# Changing a nanobody against CbiX, variant by variant

The target was the cobalamin biosynthesis protein CbiX from *Comamonas*.

Target sequence: MPSPSSATGLILLSHGSKDPVWRRNAEHLLAQVQQAQPAAAVACAYLDWCEPPLGPAVAQLLQSHPQLTHITIWPLLFGVGKHASEDIPALVEELAPRYPQLQLRIAPAMGEDARVIQLLADMAGGYLQGKLQG

Starting nanobody, numbered sequentially along the chain: QVQLQESGGGLVQAGGSLRLSCAASGNKIIDMPMGWYRQAPGKERELVAGIYMAKVFRYADSVKGRFTISRDNAKNTVYLQMNSLKPEDTAVYYCAVFVMTIFERWEITAYWGQGTQVTVSS

The two are predicted to dock like this:
Amino acid sequence: MPSPSSATGLILLSHGSKDPVWRRNAEHLLAQVQQAQPAAAVACAYLDWCEPPLGPAVAQLLQSHPQLTHITIWPLLFGVGKHASEDIPALVEELAPRYPQLQLRIAPAMGEDARVIQLLADMAGGYLQGKLQG
Amino acid sequence: QVQLQESGGGLVQAGGSLRLSCAASGNKIIDMPMGWYRQAPGKERELVAGIYMAKVFRYADSVKGRFTISRDNAKNTVYLQMNSLKPEDTAVYYCAVFVMTIFERWEITAYWGQGTQVTVSS
């Protein structure tokens, strides 16, 4: 796997929930990325209910990694809807003038990635064959 | 594609006023995020005032109460009214518009003007 650029950061953007256990999956992903790449500029952010929201998450990431020139926002959303088409772009548009030297990108949502869909299909096949325990 | 041209800079005595204009061509900039920035020699470029849609979202603390950002959508132009100018306001002033584009992913692209010099003498 290629190493991440030291000038590129990643925000794992989840919906959030009033139930704090919902953060567990995003935090597991963050931990695994950091384990594999200890110098990576990566953080979680949440659309609602959980800290931090996107703006503060970007600010903190830049504070800890001031050399960043690019941040990709990756929505950890399975479905594509209002968040992916309206809310996230609006948040990024509002944020951009505050960091004019930073290039902000919105990656396709998790559920739009063909590799993710293939993994889920393989797992479904395993459950149909009785080979996996959920 | 957006091209921005600033105008209205110049030499002014402390206490005076200037009005900067940022005219856009190529595309309409209605409702896009825009900012006025300044850069003094040896300093980093700083956001002075920002506007998104019809709403001002930021003034730098050093200019609050003295500067006003506004836009005229019919003229595709954003203004910075600068009152009670101080020598510390001396800088090159830039405008920028931030445009969300789509290719394989959504990406913000910044378009900058060339800058206009503001010099405030004591």
């Amino acid at each position: 796997m290629p190493s991440p650029s030291s000038a590129t950061g990643l925000i794992l953007l989840s919906h959030g929930s009033k139930d704090p256990v919902w953060r567990r999956n995003a935090e597991h992903l963050l931990a695994q990325v950091q384990q594999a790449q200890p110098a990576a500029a990566v953080a979680c952010a949440y659309l609602d209910w959980c800290e931090p929201p996107l703006g503060p998450a970007v600010a903190q990431l830049l504070q800890s990694h001031p050399q960043l020139t690019h941040i990709t926002i990756w929505p950890l959303l399975f479905g594509v809807g209002k968040h992916a088409s309206e809310d996230i772009p609006a948040l990024v548009e509002e944020l951009a003038p505050r960091y004019p030297q930073l290039q902000l990108r919105i990656a396709p949502a998790m559920g739009e990635d063909a590799r993710v869909i293939q993994l889920l299909a393989d797992m479904a096949g395993g459950y149909l064959q009785g080979k996996l325990q959920g | 594609q957006v091209q921005l041209q600033e105008s209205g800079g110049g030499l002014v005595q402390a206490g005076g006023s200037l009005r900067l204009s940022c005219a856009a061509s190529g595309n309409k900039i209605i409702d896009m995020p825009m900012g006025w920035y300044r850069q003094a020699p040896g300093k980093e470029r700083e956001l002075v005032a920002g506007i998104y849609m019809a709403k001002v979202f930021r003034y730098a603390d050093s200019v609050k109460g003295r500067f006003t950002i506004s836009r005229d959508n019919a003229k595709n132009t954003v203004y910075l009214q600068m009152n009670s100018l101080k020598p510390e306001d001396t800088a090159v002033y830039y405008c920028a518009v931030f445009v969300m584009t789509i290719f394989e992913r959504w990406e913000i692209t910044a378009y900058w003007g060339q800058g206009t010099q503001v010099t405030v003498s004591s």

Every structure and outcome here was predicted by computer, and none was confirmed by experiment.

## Variant 1: Ala110Trp

Ala110Trp, in the binder's CDR3 loop, sharply decreased predicted affinity. The alanine had made no consistent contact with the target, and with tryptophan the nanobody could no longer be placed reliably. The large ring may have been hard to accommodate, but there were no dependable contacts to show why. The starting design remained the incumbent.

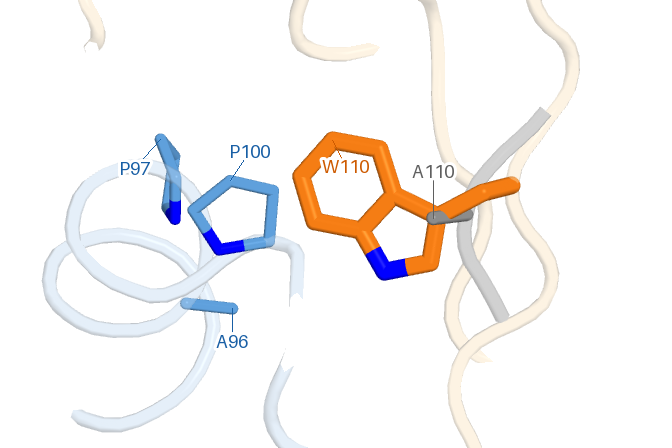
Ala110Trp beside target Ala96, Pro97 and Pro100, with the old side chain in gray, the new one in orange and target residues in blue. Dashes in these pictures mark polar contacts in a single prediction; the text goes by what most predictions agree on, which may be fewer bonds.

## Variant 2: Arg105Phe

Arg105Phe, also in CDR3, was predicted to be advantageous. The binder's arginine had sat close to the target's own Arg105, putting two positive charges together. Phenylalanine rested against that target side chain instead. Trading repulsion for an aromatic contact probably outweighed the accompanying loss of a salt bridge between binder Glu107 and target Arg105. This variant became the incumbent.

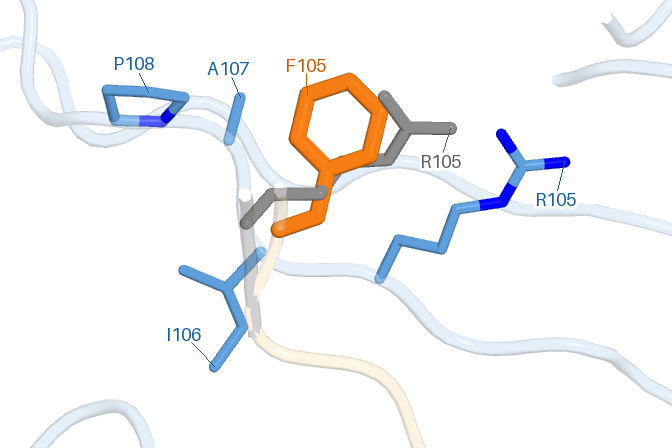
Arg105Phe with target Arg105, Ile106, Ala107 and Pro108.

## Variant 3: Tyr52Phe

Predicted affinity decreased with Tyr52Phe in CDR2. The tyrosine had lain against target Glu93 and Glu94 and formed a hydrogen bond to Glu93. Phenylalanine kept the packing but had no hydroxyl to make the bond, which suggests that this polar link mattered. The tyrosine stayed.

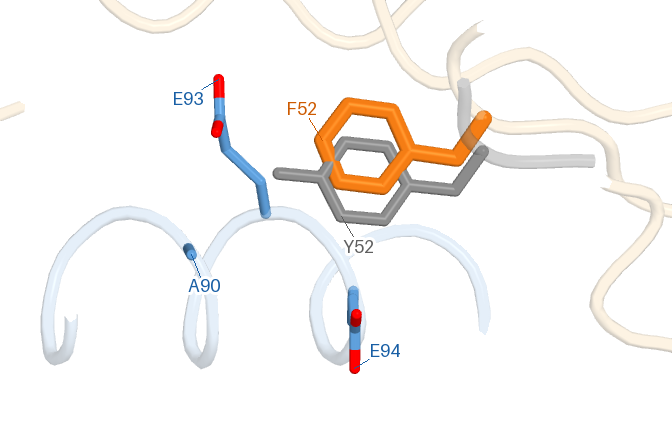
Tyr52Phe near target Ala90, Glu93 and Glu94.

## Variant 4: Met100Arg

The CDR3 change Met100Arg was predicted to be severely damaging. Methionine had stretched across Pro89, Val92 and Glu93 on a target helix, whereas the arginine variant gave no trustworthy model of the complex. In this version of the loop, a charged group may have fitted poorly on that partly nonpolar surface. The incumbent was unchanged.

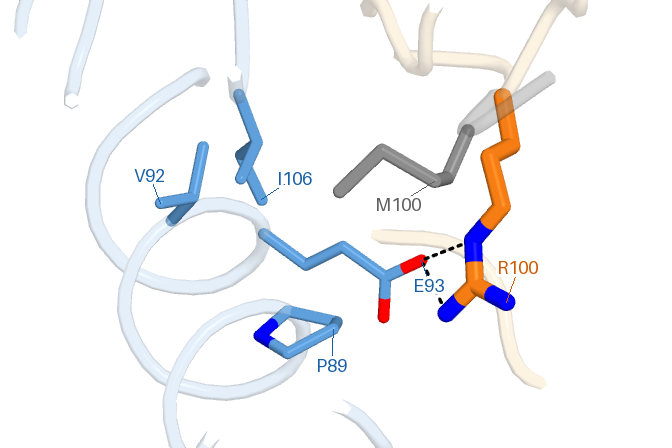
Met100Arg alongside target Pro89, Val92, Glu93 and Ile106.

## Variant 5: Glu107Ile

Glu107Ile in CDR3 was predicted to be tolerated, with no clear gain or loss. The glutamate had touched target Gln103 and Arg105 and hydrogen-bonded to Gln103. Isoleucine kept only the packing against Gln103, and binder Phe105 also lost its contact with target Arg105. The contacts do not explain why these losses cost so little. The change was not carried forward.

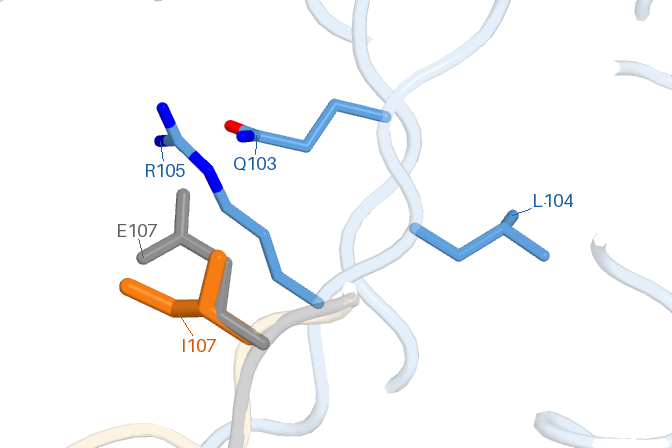
Glu107Ile with target Gln103, Leu104 and Arg105.

## Variant 6: Phe98His

With Phe98His in CDR3, predicted affinity decreased steeply. Phenylalanine had covered a nonpolar patch formed by target Ala96, Pro97 and Pro100. With histidine, the binder's position became uncertain, plausibly because a smaller, more polar ring is a poor partner for alanine and proline. The binder kept Phe98.

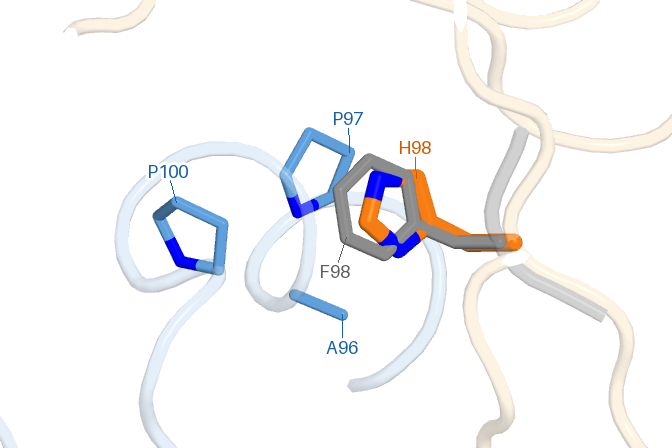
Phe98His beside target Ala96, Pro97 and Pro100.

## Variant 7: Tyr52Arg

Tyr52Arg was predicted to be highly damaging. Arginine formed a salt bridge with target Glu93, but gave up the tyrosine's hydrogen bond and its packing against Glu93 and Glu94. Taken with Tyr52Phe, this suggests that the site benefits from both ring and hydroxyl, and that an opposite charge cannot replace them. The incumbent stood.

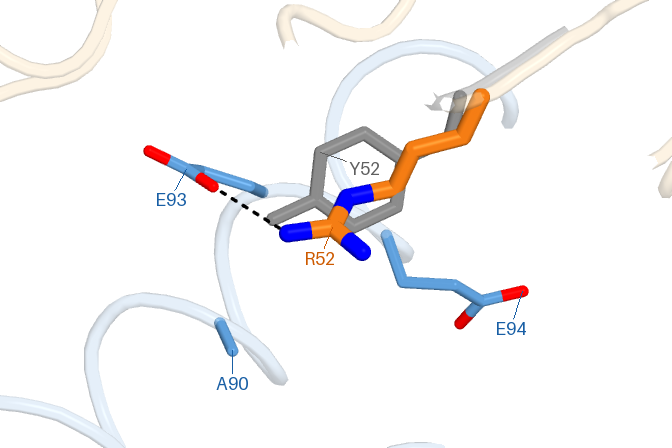
Tyr52Arg with target Ala90, Glu93 and Glu94.

## Variant 8: Ile108Leu

Ile108Leu in CDR3 brought a large decrease in predicted affinity. The isoleucine side chain had nestled against target Val92, Glu93 and Ala96, while its backbone hydrogen-bonded to target Gln103 and to the backbone of Leu104. The leucine variant had no reliable binding arrangement and was dropped.

The two side chains are the same size, but isoleucine branches closer to the backbone and favors extended conformations. That shape may help it reach the target's helix while pairing with its strand.

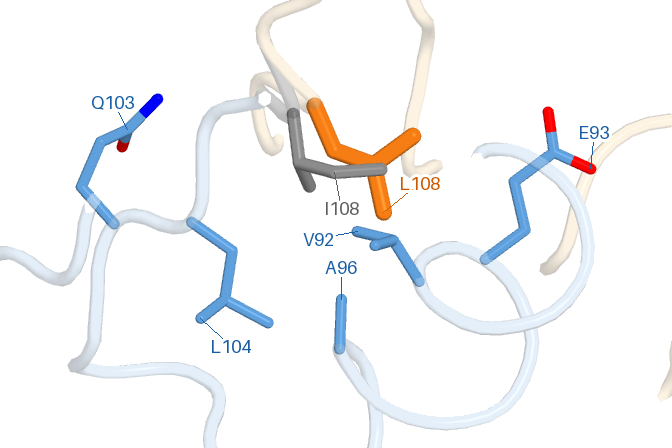
Ile108Leu among target Val92, Glu93, Ala96, Gln103 and Leu104.

## Variant 9: Pro33Phe/Ala110Trp

Pro33Phe/Ala110Trp, pairing changes in CDR1 and CDR3, decreased predicted affinity. Binder Pro33 had touched target Glu93 and Pro97, and phenylalanine retained only Pro97. Trp110 reached target Ala96, Pro97 and Pro100, where alanine had made no lasting contact.

Elsewhere, binder Phe98 lost target Pro100 and gained Glu93, binder Ile108 lost target Glu93, and binder Phe57 gained target Glu94. The tryptophan may have competed with Phe98 for the same patch, though the contacts do not explain why the pair fared less badly than Ala110Trp had alone. Neither change was kept.

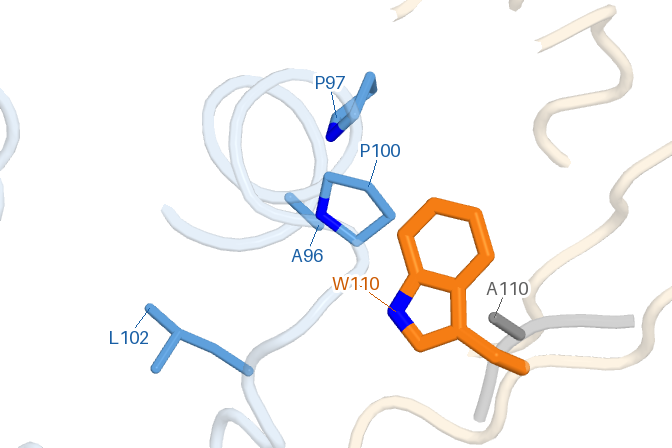
Ala110Trp with target Ala96, Pro97, Pro100 and Leu102.

## Variant 10: Ile108Gln

Ile108Gln was predicted to be strongly damaging. Where isoleucine had linked the target's helix and strand, glutamine left the complex too uncertain to interpret. Its polar amide may suit target Val92 and Ala96 poorly, but nonpolar leucine had also failed, so shape seems the likelier common cause. Ile108 was retained.

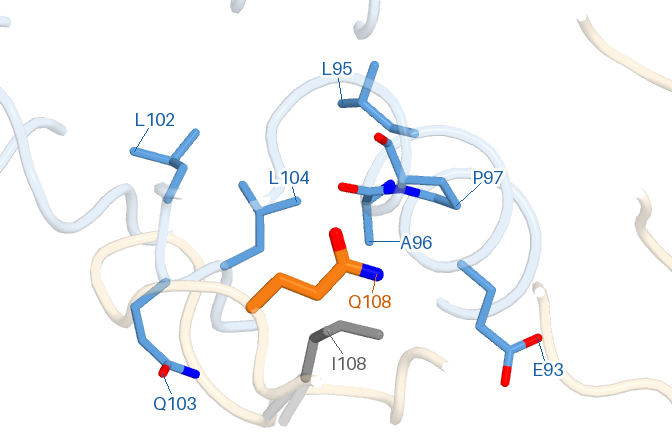
Ile108Gln laid onto the earlier design's pose, near target Glu93, Ala96, Gln103 and Leu104.

## Variant 11: Trp106Ile

Predicted affinity increased with Trp106Ile in CDR3. Tryptophan had leaned on target Pro89 and Ile106 and shared a backbone hydrogen bond with the latter. The new isoleucine kept both interactions with target Ile106 but no longer reached Pro89. Binder Met100 also lost contact with target Val92, and binder Glu107 stopped packing against target Gln103.

These losses do not account for the gain. One possibility is that isoleucine's preference for extended backbones supported pairing with the target strand. The variant became the incumbent, now carrying Arg105Phe/Trp106Ile.

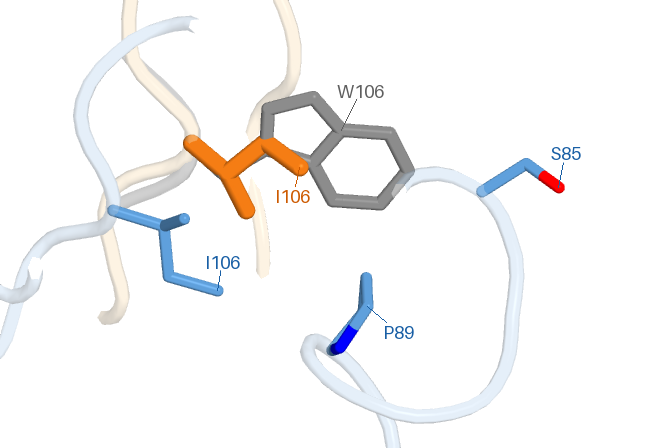
Trp106Ile beside target Ser85, Pro89 and Ile106.

## Variant 12: Met100Arg/Glu107Asp

Met100Arg/Glu107Asp was predicted to be advantageous. Methionine had touched target Pro89 and Glu93; arginine kept the Pro89 contact and formed a salt bridge with Glu93. The shorter aspartate still lay against target Arg105, as glutamate had, and added a salt bridge to it. Binder Ile108 lost its contact with target Glu93.

Better charge pairing is a plausible reason for the gain, but neither change can take the credit alone. Met100Arg had done very badly while Trp106 and Glu107 were present, so its fit may depend on either or both of those positions. Both changes passed into the new incumbent.

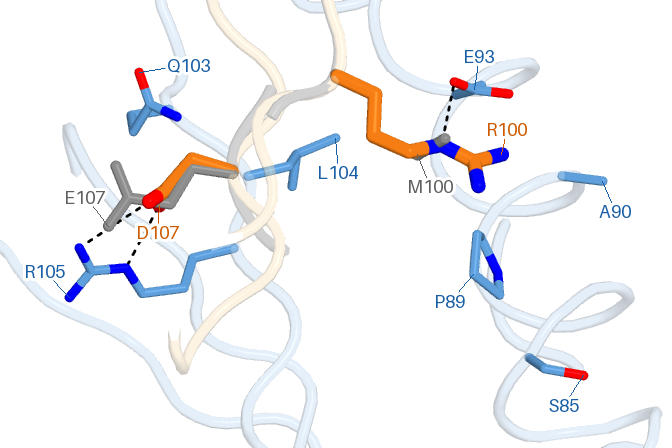
Met100Arg/Glu107Asp with target residues including Pro89, Glu93, Gln103 and Arg105.

## Variant 13: Pro33Phe/Val56Arg

Combining changes in CDR1 and CDR2 as Pro33Phe/Val56Arg decreased predicted affinity. Phe33 again kept the proline's contact with target Pro97 and lost the one with Glu93. Arg56 made a salt bridge to target Glu94, where valine had had no regular partner, but binder Phe57 came away from target Pro97. The lost packing may have outweighed the new charge pair. The incumbent held.

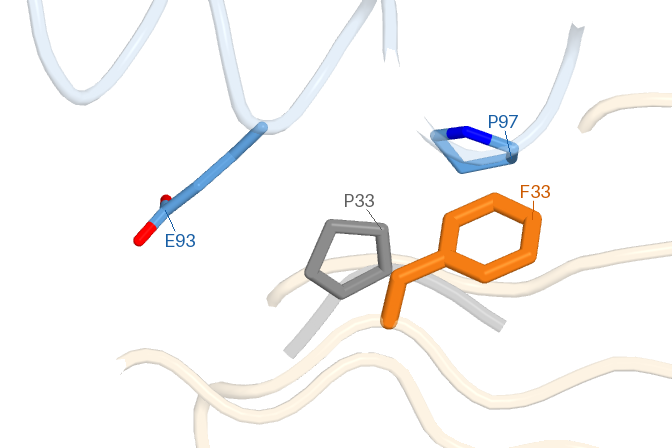
Pro33Phe next to target Glu93 and Pro97.

## Variant 14: Ala110Trp

On the current incumbent, Ala110Trp was predicted to be severely damaging. Alanine had only grazed target Pro100, and tryptophan once more left the nanobody without a dependable placement. Every variant containing this change had fared worse, consistent with there being little room beside binder Phe98. The alanine stayed.

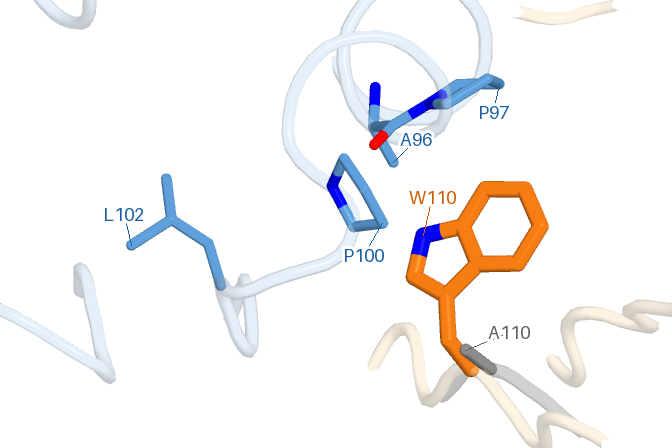
Ala110Trp near target Ala96, Pro97, Pro100 and Leu102.

## Variant 15: Val56Arg

Val56Arg on its own decreased predicted affinity. Arginine again replaced a largely unengaged valine and formed a salt bridge with target Glu94. However, binder Pro33 and Phe57 both lost target Pro97, and binder Tyr52 gained that contact while losing its hydrogen bond to target Glu93. The new bridge appeared to disturb more useful neighbors even without Pro33Phe, and the change was discarded.

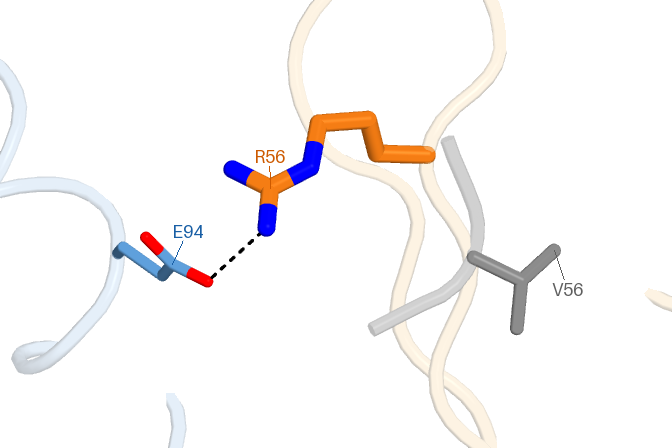
Val56Arg with target Glu94.

## The final design

The best design overall was variant 12, carrying Met100Arg/Arg105Phe/Trp106Ile/Glu107Asp, all in CDR3. Its predicted affinity was far higher than that of the starting nanobody, and its interface was modelled with confidence.

Final sequence: QVQLQESGGGLVQAGGSLRLSCAASGNKIIDMPMGWYRQAPGKERELVAGIYMAKVFRYADSVKGRFTISRDNAKNTVYLQMNSLKPEDTAVYYCAVFVRTIFEFIDITAYWGQGTQVTVSS

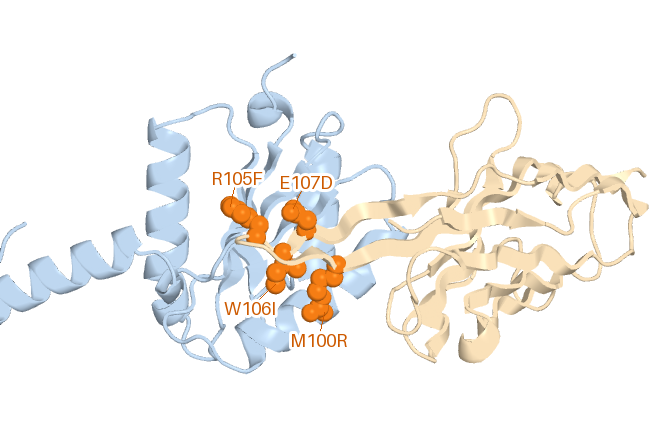
The whole final complex, with the target in pale blue, the binder in pale orange and side chains that differ from the start as orange spheres.

## What CbiX wants from a binder

Along the target strand from Gln103 to Ile106, the predictions favor backbone pairing through binder positions 106 and 108, with isoleucine at both. Near target Arg105, they prefer phenylalanine to a positive charge at binder position 105. In the final design, that ring touched target Arg105, Ile106, Ala107 and Pro108.

On the target patch of Ala96, Pro97 and Pro100, they favor a nonpolar aromatic ring at binder position 98. Binder Pro33 and Phe57 and the framework residues Tyr37 and Trp112 also covered this area, although none was changed on its own.

At target Glu93 and Glu94, the predictions favor binder Tyr52, with its ring for packing and its hydroxyl for hydrogen bonding. They also favor binder Arg100 and Asp107, opposite target Glu93 and Arg105, though that benefit was seen only as a pair and with binder Ile106 in place.

They argue against tryptophan at binder position 110, histidine at 98, and leucine or glutamine at 108. They also disfavor arginine at 52 or 56, where a new salt bridge came at the expense of existing packing.